The target is a YueH-like protein from Bacillaceae. The site bound here is mostly helical, with exposed leucines among charged and polar side chains, plus an arginine contributed by a strand.

Target sequence: MKTRKSVVDGHELKIFLHENKKEELVLIAIPELEWSYALTYEEISNDFALLTESRMKERGIDSHEAAGFALRLLQWIREM

The binder is an antibody Fv, starting from: VH: EVTLKESGPALVKPTQTLTLTCTFSGFSLNNAAVYVGWIRQPPGKALEWLANIPSSDIKYYNPSLKNRLTISKDTSKNQVVLTMTNMDPVDTATYYCARGELLRFDVWGQGTMVTVSS VL: DIQMTQSPSSLSASVGDRVTITCLASEDIVGELAWYQQKPGKAPKLLIYAADKLQSGVPSRFSGSGSGTDYTLTISSLQPEDFATYYCQQTNFTKTTFGGGTKVEIK

Predicted starting complex, target first:
């Protein structure tokens, strides 16, 4: 499991990332937003931005911040 | 091979609208990790980011210029278009389009010089 | 908006020198920083992303470091082709900003 930190609108968030290569998925958790989800490798390649935006908006994150945050998460996933 | 090329007028009069086209090849705006950005550079000065357009239709603008900028894309033509209204001599710059891959501009066009003068 | 302050604005150095360029962010950018090289009349070229990751094809004499608000680009042994202007960028996709640039000149 990898831990990352991000600042969104001046708020510091802790992000937990776990890759399960056998099941070809990535788990993402952000406790401060009470938010977690799992994405398959296919979803990460094709639908990541839309899925991430939708899930973040359900937790009240502005849509403009969601796209940038999604790219940040994807960059961290590729670093694993 | 990824390439981008800027096209548009070399000379614009004050108050006119500038329209720039970025034509690209070697990638498509159908991938969540990829976007096109516009950056300008006045002669002898620093880079200034203008706008980003990702594979989605959400558009992002430099807050100090957002009332003057419009960015759009035509994915069937591999083109991104930037429009900037009410041009002024201080907007004289080289305008670049660039491919964004994740959180970086990894490939840049050669740039096009736009002069704003009477 | 996040302001990026680059220092020095220019420097003179000799081939073989170790060169250090700094970039100060007005708030914590958590390592979301890129470095670019630009030669006169040319487009910028990506060197470093994510503060310390070397872009493919970039010589290993270039390195990045830093965290929080303070970031550094280092050229371990300056080569003739390294005389250029260098820019940092905080890479928040929705409102990214560039530093003012550092011109590296022949001493």
């Amino acid at each position: 499991m990898k831990t990352r930190k991000s600042v969104v609108d001046g708020h510091e968030l802790k992000i937990f990332l776990h890759e399960n290569k056998k099941e070809e998925l990535v788990l993402i958790a952000i406790p401060e937003l009470e938010w977690s989800y799992a994405l398959t490798y296919e979803e990460i390649s094709n639908d990541f931005a839309l899925l991430t935006e939708s899930r973040m908006k359900e937790r009240g994150i502005d849509s403009h911040e969601a796209a940038g945050f999604a790219l940040r998460l994807l960059q961290w996933i590729r670093e694993m | 091979e990824v390439t981008l090329k800027e096209s548009g007028p070399a000379l614009v009069k004050p108050t006119q609208t500038l329209t720039l086209t970025c034509t690209f090849s070697g990638f498509s705006l159908n991938n969540a990790a990829v976007y096109v950005g516009w950056i300008r550079q006045p002669p002898g000065k620093a880079l200034e980011w203008l706008a980003n357009i990702p594979s989605s239709d959400i558009k992002y603008y430099n807050p100090s210029l957002k009332n003057r900028l419009t960015i759009s894309k035509d994915t069937s033509k591999n083109q991104v278009v930037l429009t900037m209204t009410n041009m002024d001599p201080v907007d004289t710059a080289t305008y670049y389009c660039a491919r964004g891959e994740l959180l970086r501009f990894d490939v840049w066009g050669q740039g096009t010089m736009v002069t704003v003068s009477s | 908006d996040i302001q990026m302050t680059q220092s020095p604005s220019s420097l003179s150095a000799s081939v073989g020198d170790r060169v250090t360029i700094t970039c100060l962010a007005s708030e914590d950018i958590v390592g979301e920083l890129a470095w670019y090289q630009q030669k006169p009349g040319k487009a910028p070229k990506l060197l470093i992303y994510a503060a310390d990751k070397l872009q493919s094809g970039v010589p290993s004499r270039f390195s990045g470091s830093g965290s929080g608000t303070d970031y550094t680009l280092t050229i371990s042994s300056l080569q003739p082709e390294d005389f250029a202007t260098y820019y940092c960028q905080q890479t928040n996709f929705t409102k990214t900003t560039f530093g003012g640039g550092t011109k590296v000149e022949i001493k």

Binder residues are marked HC (heavy chain) or LC (light chain), and unmarked residues belong to the target. Numbering runs sequentially along each chain. All structures and binding effects described here are computed, not measured. Each candidate is made from, and compared with, the best design so far, called the incumbent.

## Candidate 1

For binding to the target, is LC V30D an upgrade or a downgrade? A predicted upgrade, and it becomes the incumbent. In CDR-L1, the valine only grazes Lys5, Ser6 and Val7, while the aspartate grazes Lys5 and Trp76. New contacts appear elsewhere: HC Asn30 and HC Asn31 meet Asn46, and LC Lys53 meets Glu79. The benefit may come from a shift in overall fit.

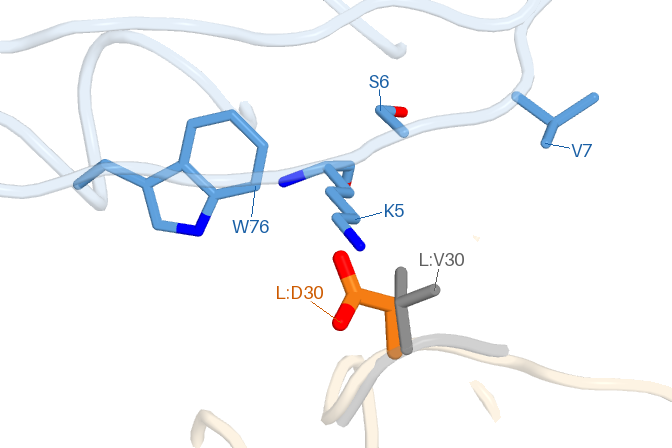
LC V30D near Lys5, Ser6, Val7 and Trp76, with the old side chain gray, the new one orange and target residues blue. Each close-up shows one of several predicted models, with close polar atoms joined by dashes; a bond that most other predictions lack is treated as absent in the text.

## Candidate 2

Do HC N31D and LC E32K together make a better binder? No, a far worse one by prediction. In the incumbent, HC Asn31 rests against Asn46 and LC Glu32 forms a salt bridge with Arg72. Lysine would plausibly repel that arginine, but the candidate cannot be placed reliably, and neither mutation is tested alone.

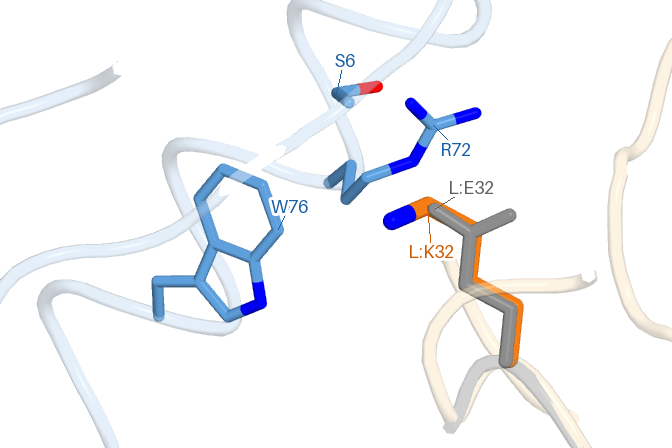
LC E32K, overlaid on the incumbent's pose, with Ser6, Arg72 and Trp76.

## Candidate 3

Which binds more strongly, HC N31G or the incumbent? The incumbent is predicted to. Glycine removes the CDR-H1 side chain that touches Asn46 and may loosen the loop, although without a dependable pose this remains conjecture.

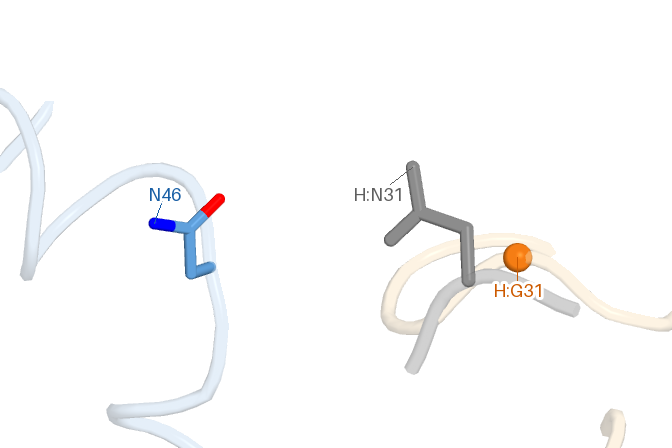
HC N31G beside Asn46.

## Candidate 4

Compared with the incumbent, does HC P54L improve binding? Yes, predicted binding improves, and the mutation is kept. The CDR-H2 proline has no consistent target contact, whereas leucine just reaches Ala67 and Leu71. A longer nonpolar side chain probably suits this hydrophobic patch.

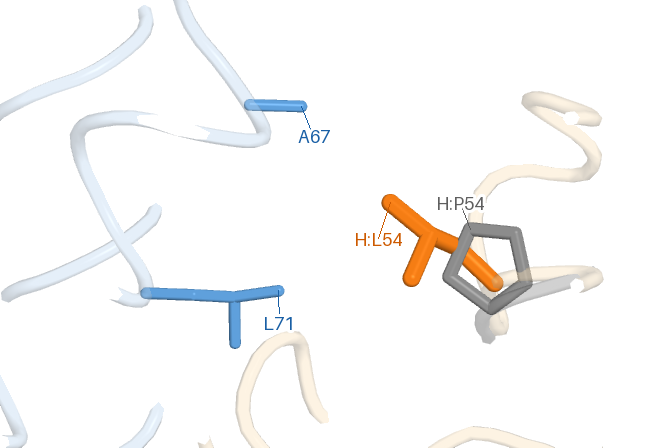
HC P54L with Ala67 and Leu71.

## Candidate 5

Does the candidate with HC R104N and LC Y49L hold the target more tightly? In the model, yes, and both mutations carry forward. HC Asn104 hydrogen-bonds to Gln75 as the arginine does, and framework LC Leu49 brushes Gln75 where tyrosine has no steady contact. LC Asp30 gains a backbone hydrogen bond to Arg4, while HC Leu103 loses one to Gln75. The credit cannot be assigned to either mutation alone.

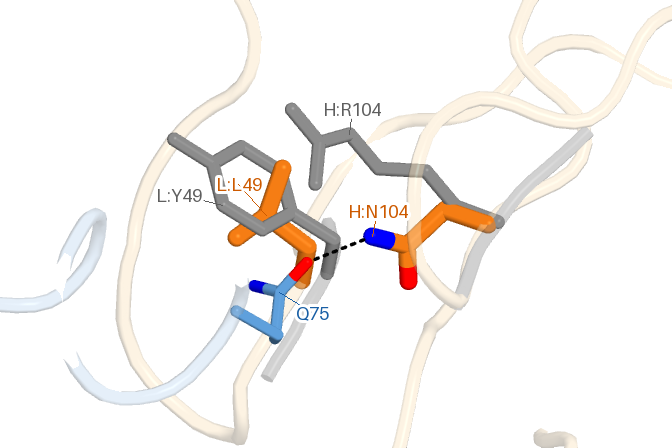
HC R104N and LC Y49L around Gln75.

## Candidate 6

Is LC F93P an upgrade or a downgrade? A computed upgrade, giving a new incumbent. In CDR-L3, phenylalanine lies against Gly68 and Leu71, and proline keeps only Leu71. Hydrogen bonds from the HC Lys59 backbone to His64 and from HC Asn104 to Gln75 also disappear. These losses do not explain the gain; perhaps proline steadies the loop.

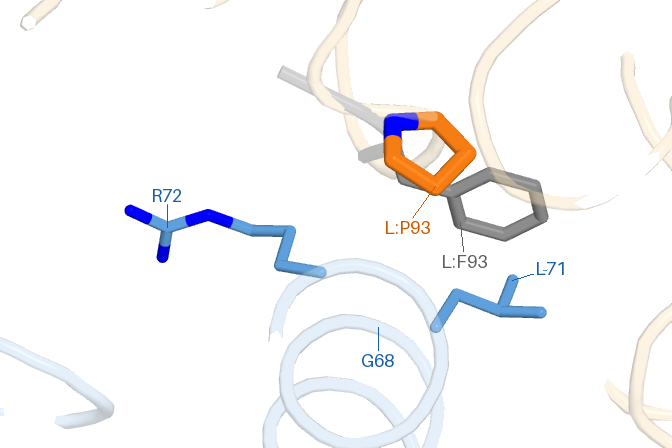
LC F93P with Gly68, Leu71 and Arg72.

## Candidate 7

Does LC P93Q make this a better binder? No, it is predicted to be far worse. Glutamine gives up the Leu71 contact. LC Glu32 also loses its Arg72 salt bridge and sits near the like-charged Glu79. New hydrogen bonds to Gln75 and Arg72 apparently cannot repay the lost packing and charge pairing.

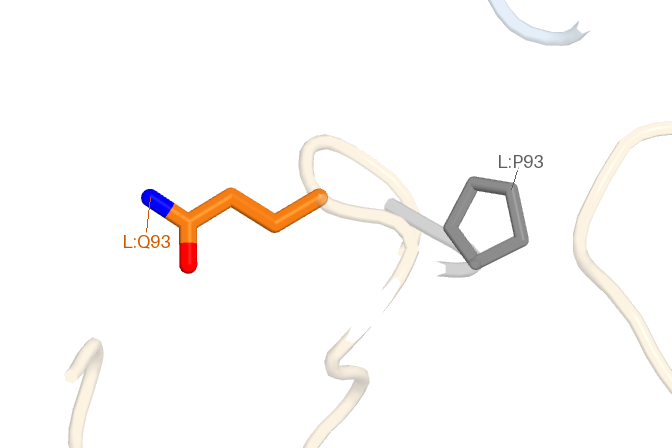
LC P93Q, with the incumbent overlaid on the new pose and no target residue close enough to draw.

## Candidate 8

Rank LC N92Q against the incumbent: which binds more strongly? Neither; the predictions look equivalent, so the incumbent stays. The longer glutamine turns a glancing contact with Arg72 into packing, and HC Asn104 regains its Gln75 hydrogen bond. Added contacts need not bring an advantage.

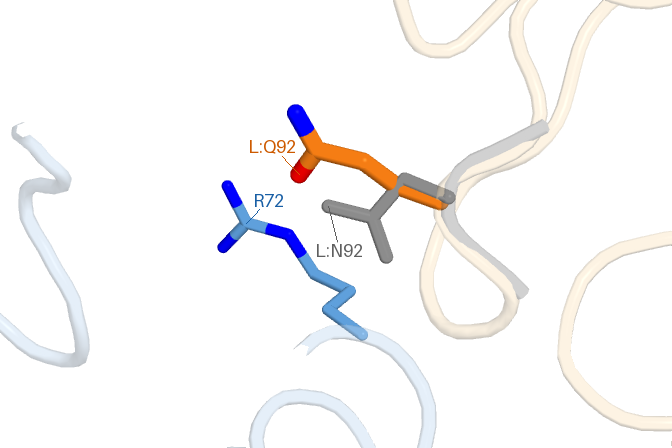
LC N92Q beside Arg72.

## Candidate 9

Does binding improve with HC L103M? No, modelled binding is on a par, and leucine stays. This CDR-H3 leucine nestles against Leu71, Arg72 and Gln75, and methionine keeps the latter two. A flexible nonpolar side chain of similar size seems an adequate substitute.

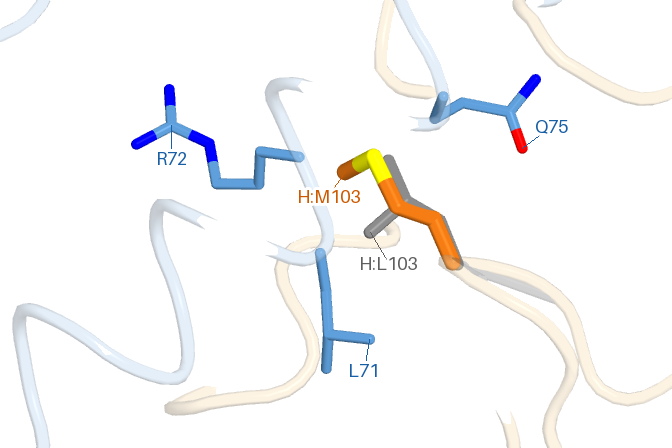
HC L103M with Leu71, Arg72 and Gln75.

## Candidate 10

Does LC K53R hold on more tightly? Seemingly not; its predicted grip is similar, and it is set aside. The CDR-L2 lysine skims Glu79, while arginine lies against it and hydrogen-bonds to its backbone. Both offer the same positive charge, which may matter more than the exact contact.

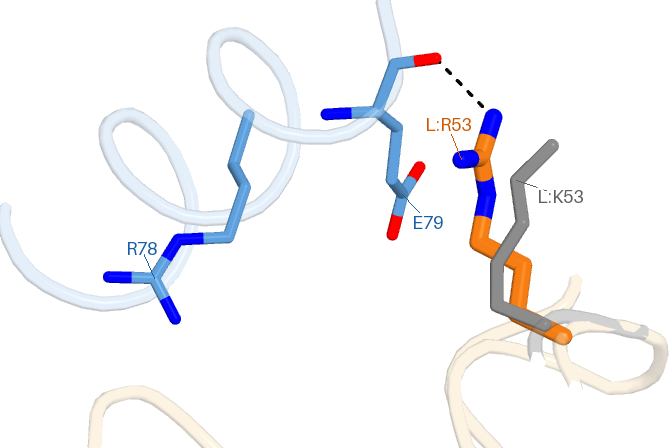
LC K53R with Arg78 and Glu79.

## Candidate 11

Is HC N30T an upgrade or a downgrade? Neither; it is a predicted sideways move and is not kept. Asparagine and threonine both make only faint contact with Asn46, so little seems to be at stake in this swap.

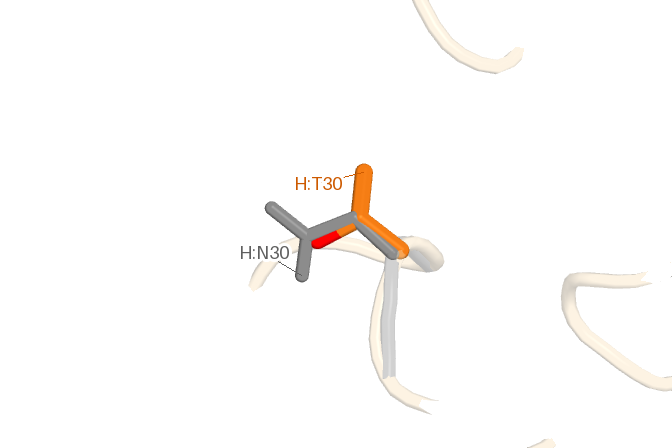
HC N30T, with no target residue close enough to draw.

## Candidate 12

Do HC L102V and HC L103Y make a better binder? No, the model finds a far worse one. HC Leu102 covers Leu74, Gln75 and Arg78, whereas the shorter valine meets Leu71 and Gln75. HC Tyr103 loses Leu71 and gains a hydrogen bond to Trp76. Elsewhere, HC Ala32 loses its backbone bond to Asn46, and LC Glu32 its packing against Arg72. Reshaping both leucines probably spoils the central fit, though their separate effects are unknown.

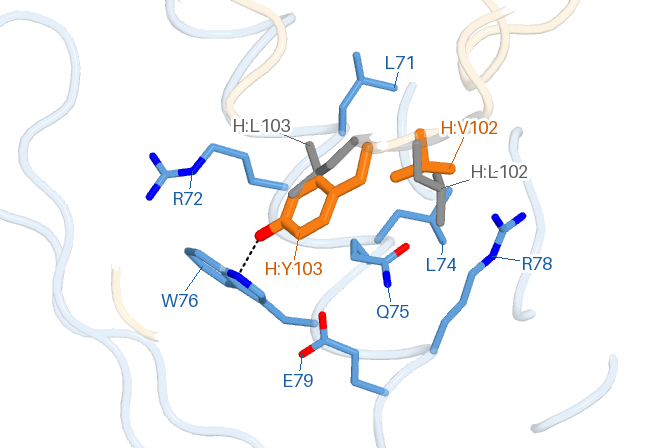
HC L102V and HC L103Y among Leu71, Arg72, Leu74, Gln75, Trp76 and Arg78.

## Candidate 13

Which binds more strongly, HC Y60F or the incumbent? Neither, by prediction, so tyrosine remains. This CDR-H2 tyrosine leans on His64 and hydrogen-bonds to the backbones of His64 and Gly68. Phenylalanine keeps only the packing, suggesting that the hydroxyl is dispensable.

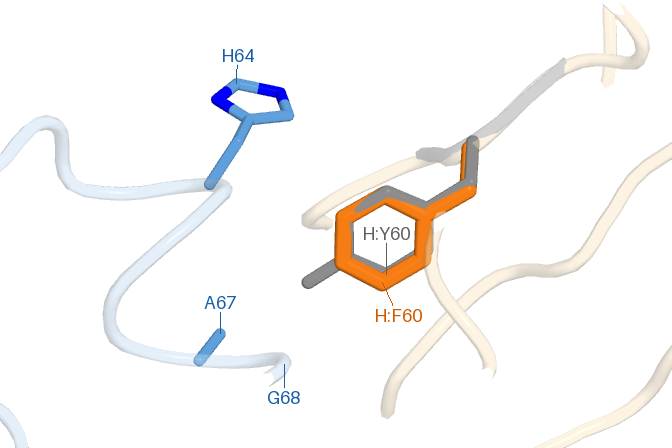
HC Y60F with His64, Ala67 and Gly68.

## Candidate 14

Does HC Y60D improve on the incumbent? No, predicted binding declines sharply. Aspartate still touches and hydrogen-bonds to His64, but across the interface LC Asp30 loses its salt bridge and backbone bond to Arg4, and LC Glu32 its packing against Trp76. Some heavy-chain contacts are gained. Since phenylalanine is tolerated, the aromatic ring may help seat the whole binder.

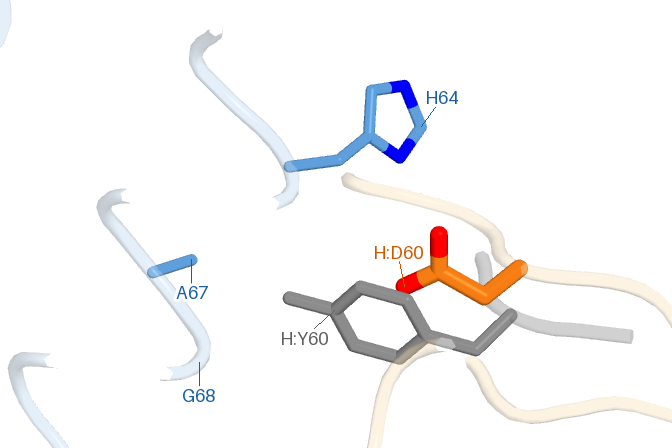
HC Y60D with His64, Ala67 and Gly68.

## Candidate 15

Does HC A32N grip the target more tightly? Seemingly not; the computed grip stays similar, and alanine is retained. Alanine sits against Asn46 and makes a backbone hydrogen bond to it. Asparagine instead brushes Glu53, Ala67 and Leu71, while HC Asn31 picks up Asn46, possibly compensating.

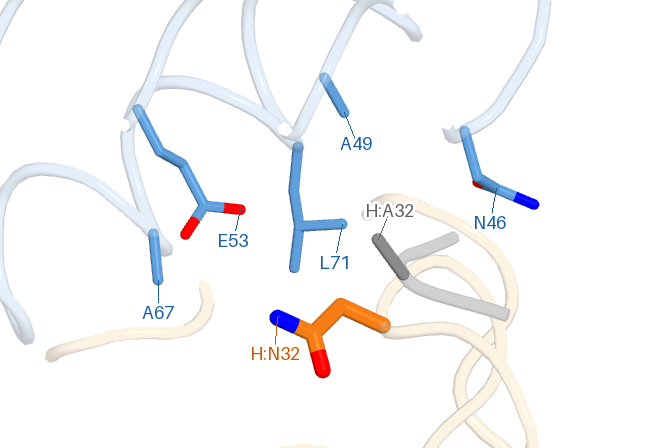
HC A32N with Asn46, Ala49, Glu53, Ala67 and Leu71.

## Candidate 16

Is HC L103I an upgrade or a downgrade? Neither in the model, so the incumbent stands. Isoleucine preserves leucine's contacts with Leu71, Arg72 and Gln75. As with methionine, nonpolar bulk of about this size appears sufficient, whatever its branching.

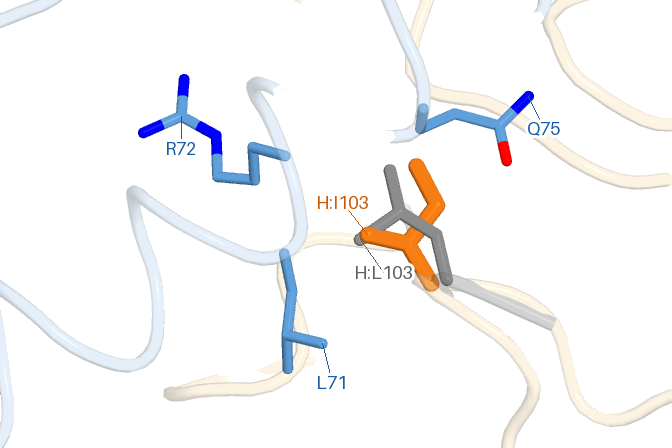
HC L103I with Leu71, Arg72 and Gln75.

## Candidate 17

Does LC A50K make a better binder? No, it is predicted to be far worse and is dropped. The CDR-L2 alanine fits against Glu79. Lysine adds a salt bridge there and reaches Gln75, but brings positive charge close to Arg4. LC Asp30 loses its backbone bond to Arg4, and LC Glu32 its hold on Trp76. Repulsion and crowding likely outweigh the new charge pair.

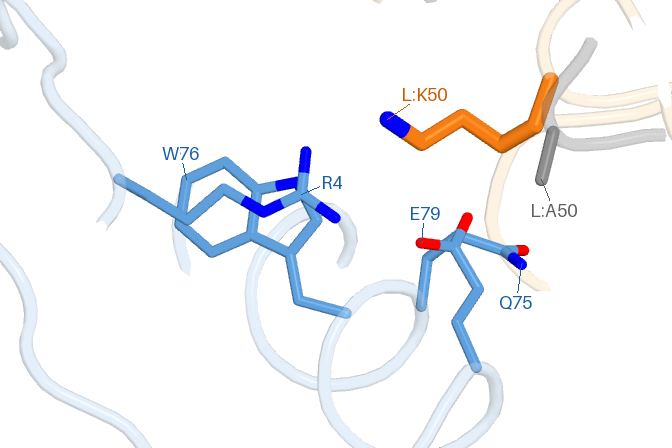
LC A50K with Arg4, Gln75, Trp76 and Glu79.

## What the target wants

The best design overall carries HC P54L and HC R104N with LC V30D, LC Y49L and LC F93P. It is predicted to bind far better than the start, with a confidently modelled interface.

Its sequence: VH: EVTLKESGPALVKPTQTLTLTCTFSGFSLNNAAVYVGWIRQPPGKALEWLANILSSDIKYYNPSLKNRLTISKDTSKNQVVLTMTNMDPVDTATYYCARGELLNFDVWGQGTMVTVSS VL: DIQMTQSPSSLSASVGDRVTITCLASEDIDGELAWYQQKPGKAPKLLILAADKLQSGVPSRFSGSGSGTDYTLTISSLQPEDFATYYCQQTNPTKTTFGGGTKVEIK

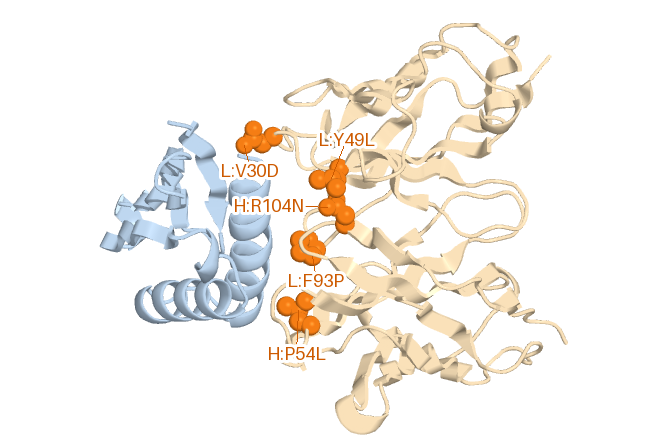
The whole final complex, with the target pale blue, the binder pale orange and side chains that differ from the start as orange spheres.

The predictions favor a nonpolar center. HC Leu102 and HC Leu103 cover the helix from Leu71 to Arg78, with methionine or isoleucine acceptable at HC 103, while HC Tyr35, HC Leu54 and LC Pro93 gather around Leu71. An aromatic ring at HC 60 suits His64.

Around that center, the favored design pairs acids with the target's arginines: LC Asp30 with Arg4, LC Glu32 with Arg72 and HC Glu101 with Arg78. Small LC Ala50 fits beside Glu79, and CDR-H1 stays in touch with Asn46.

The predictions disfavor glycine at HC 31, aspartate at HC 60, glutamine at LC 93 and lysine at LC 50, as well as HC N31D paired with LC E32K and HC L102V paired with HC L103Y. An extra hydrogen bond or salt bridge is not expected to help if it disturbs the packing and charge pairs already in place.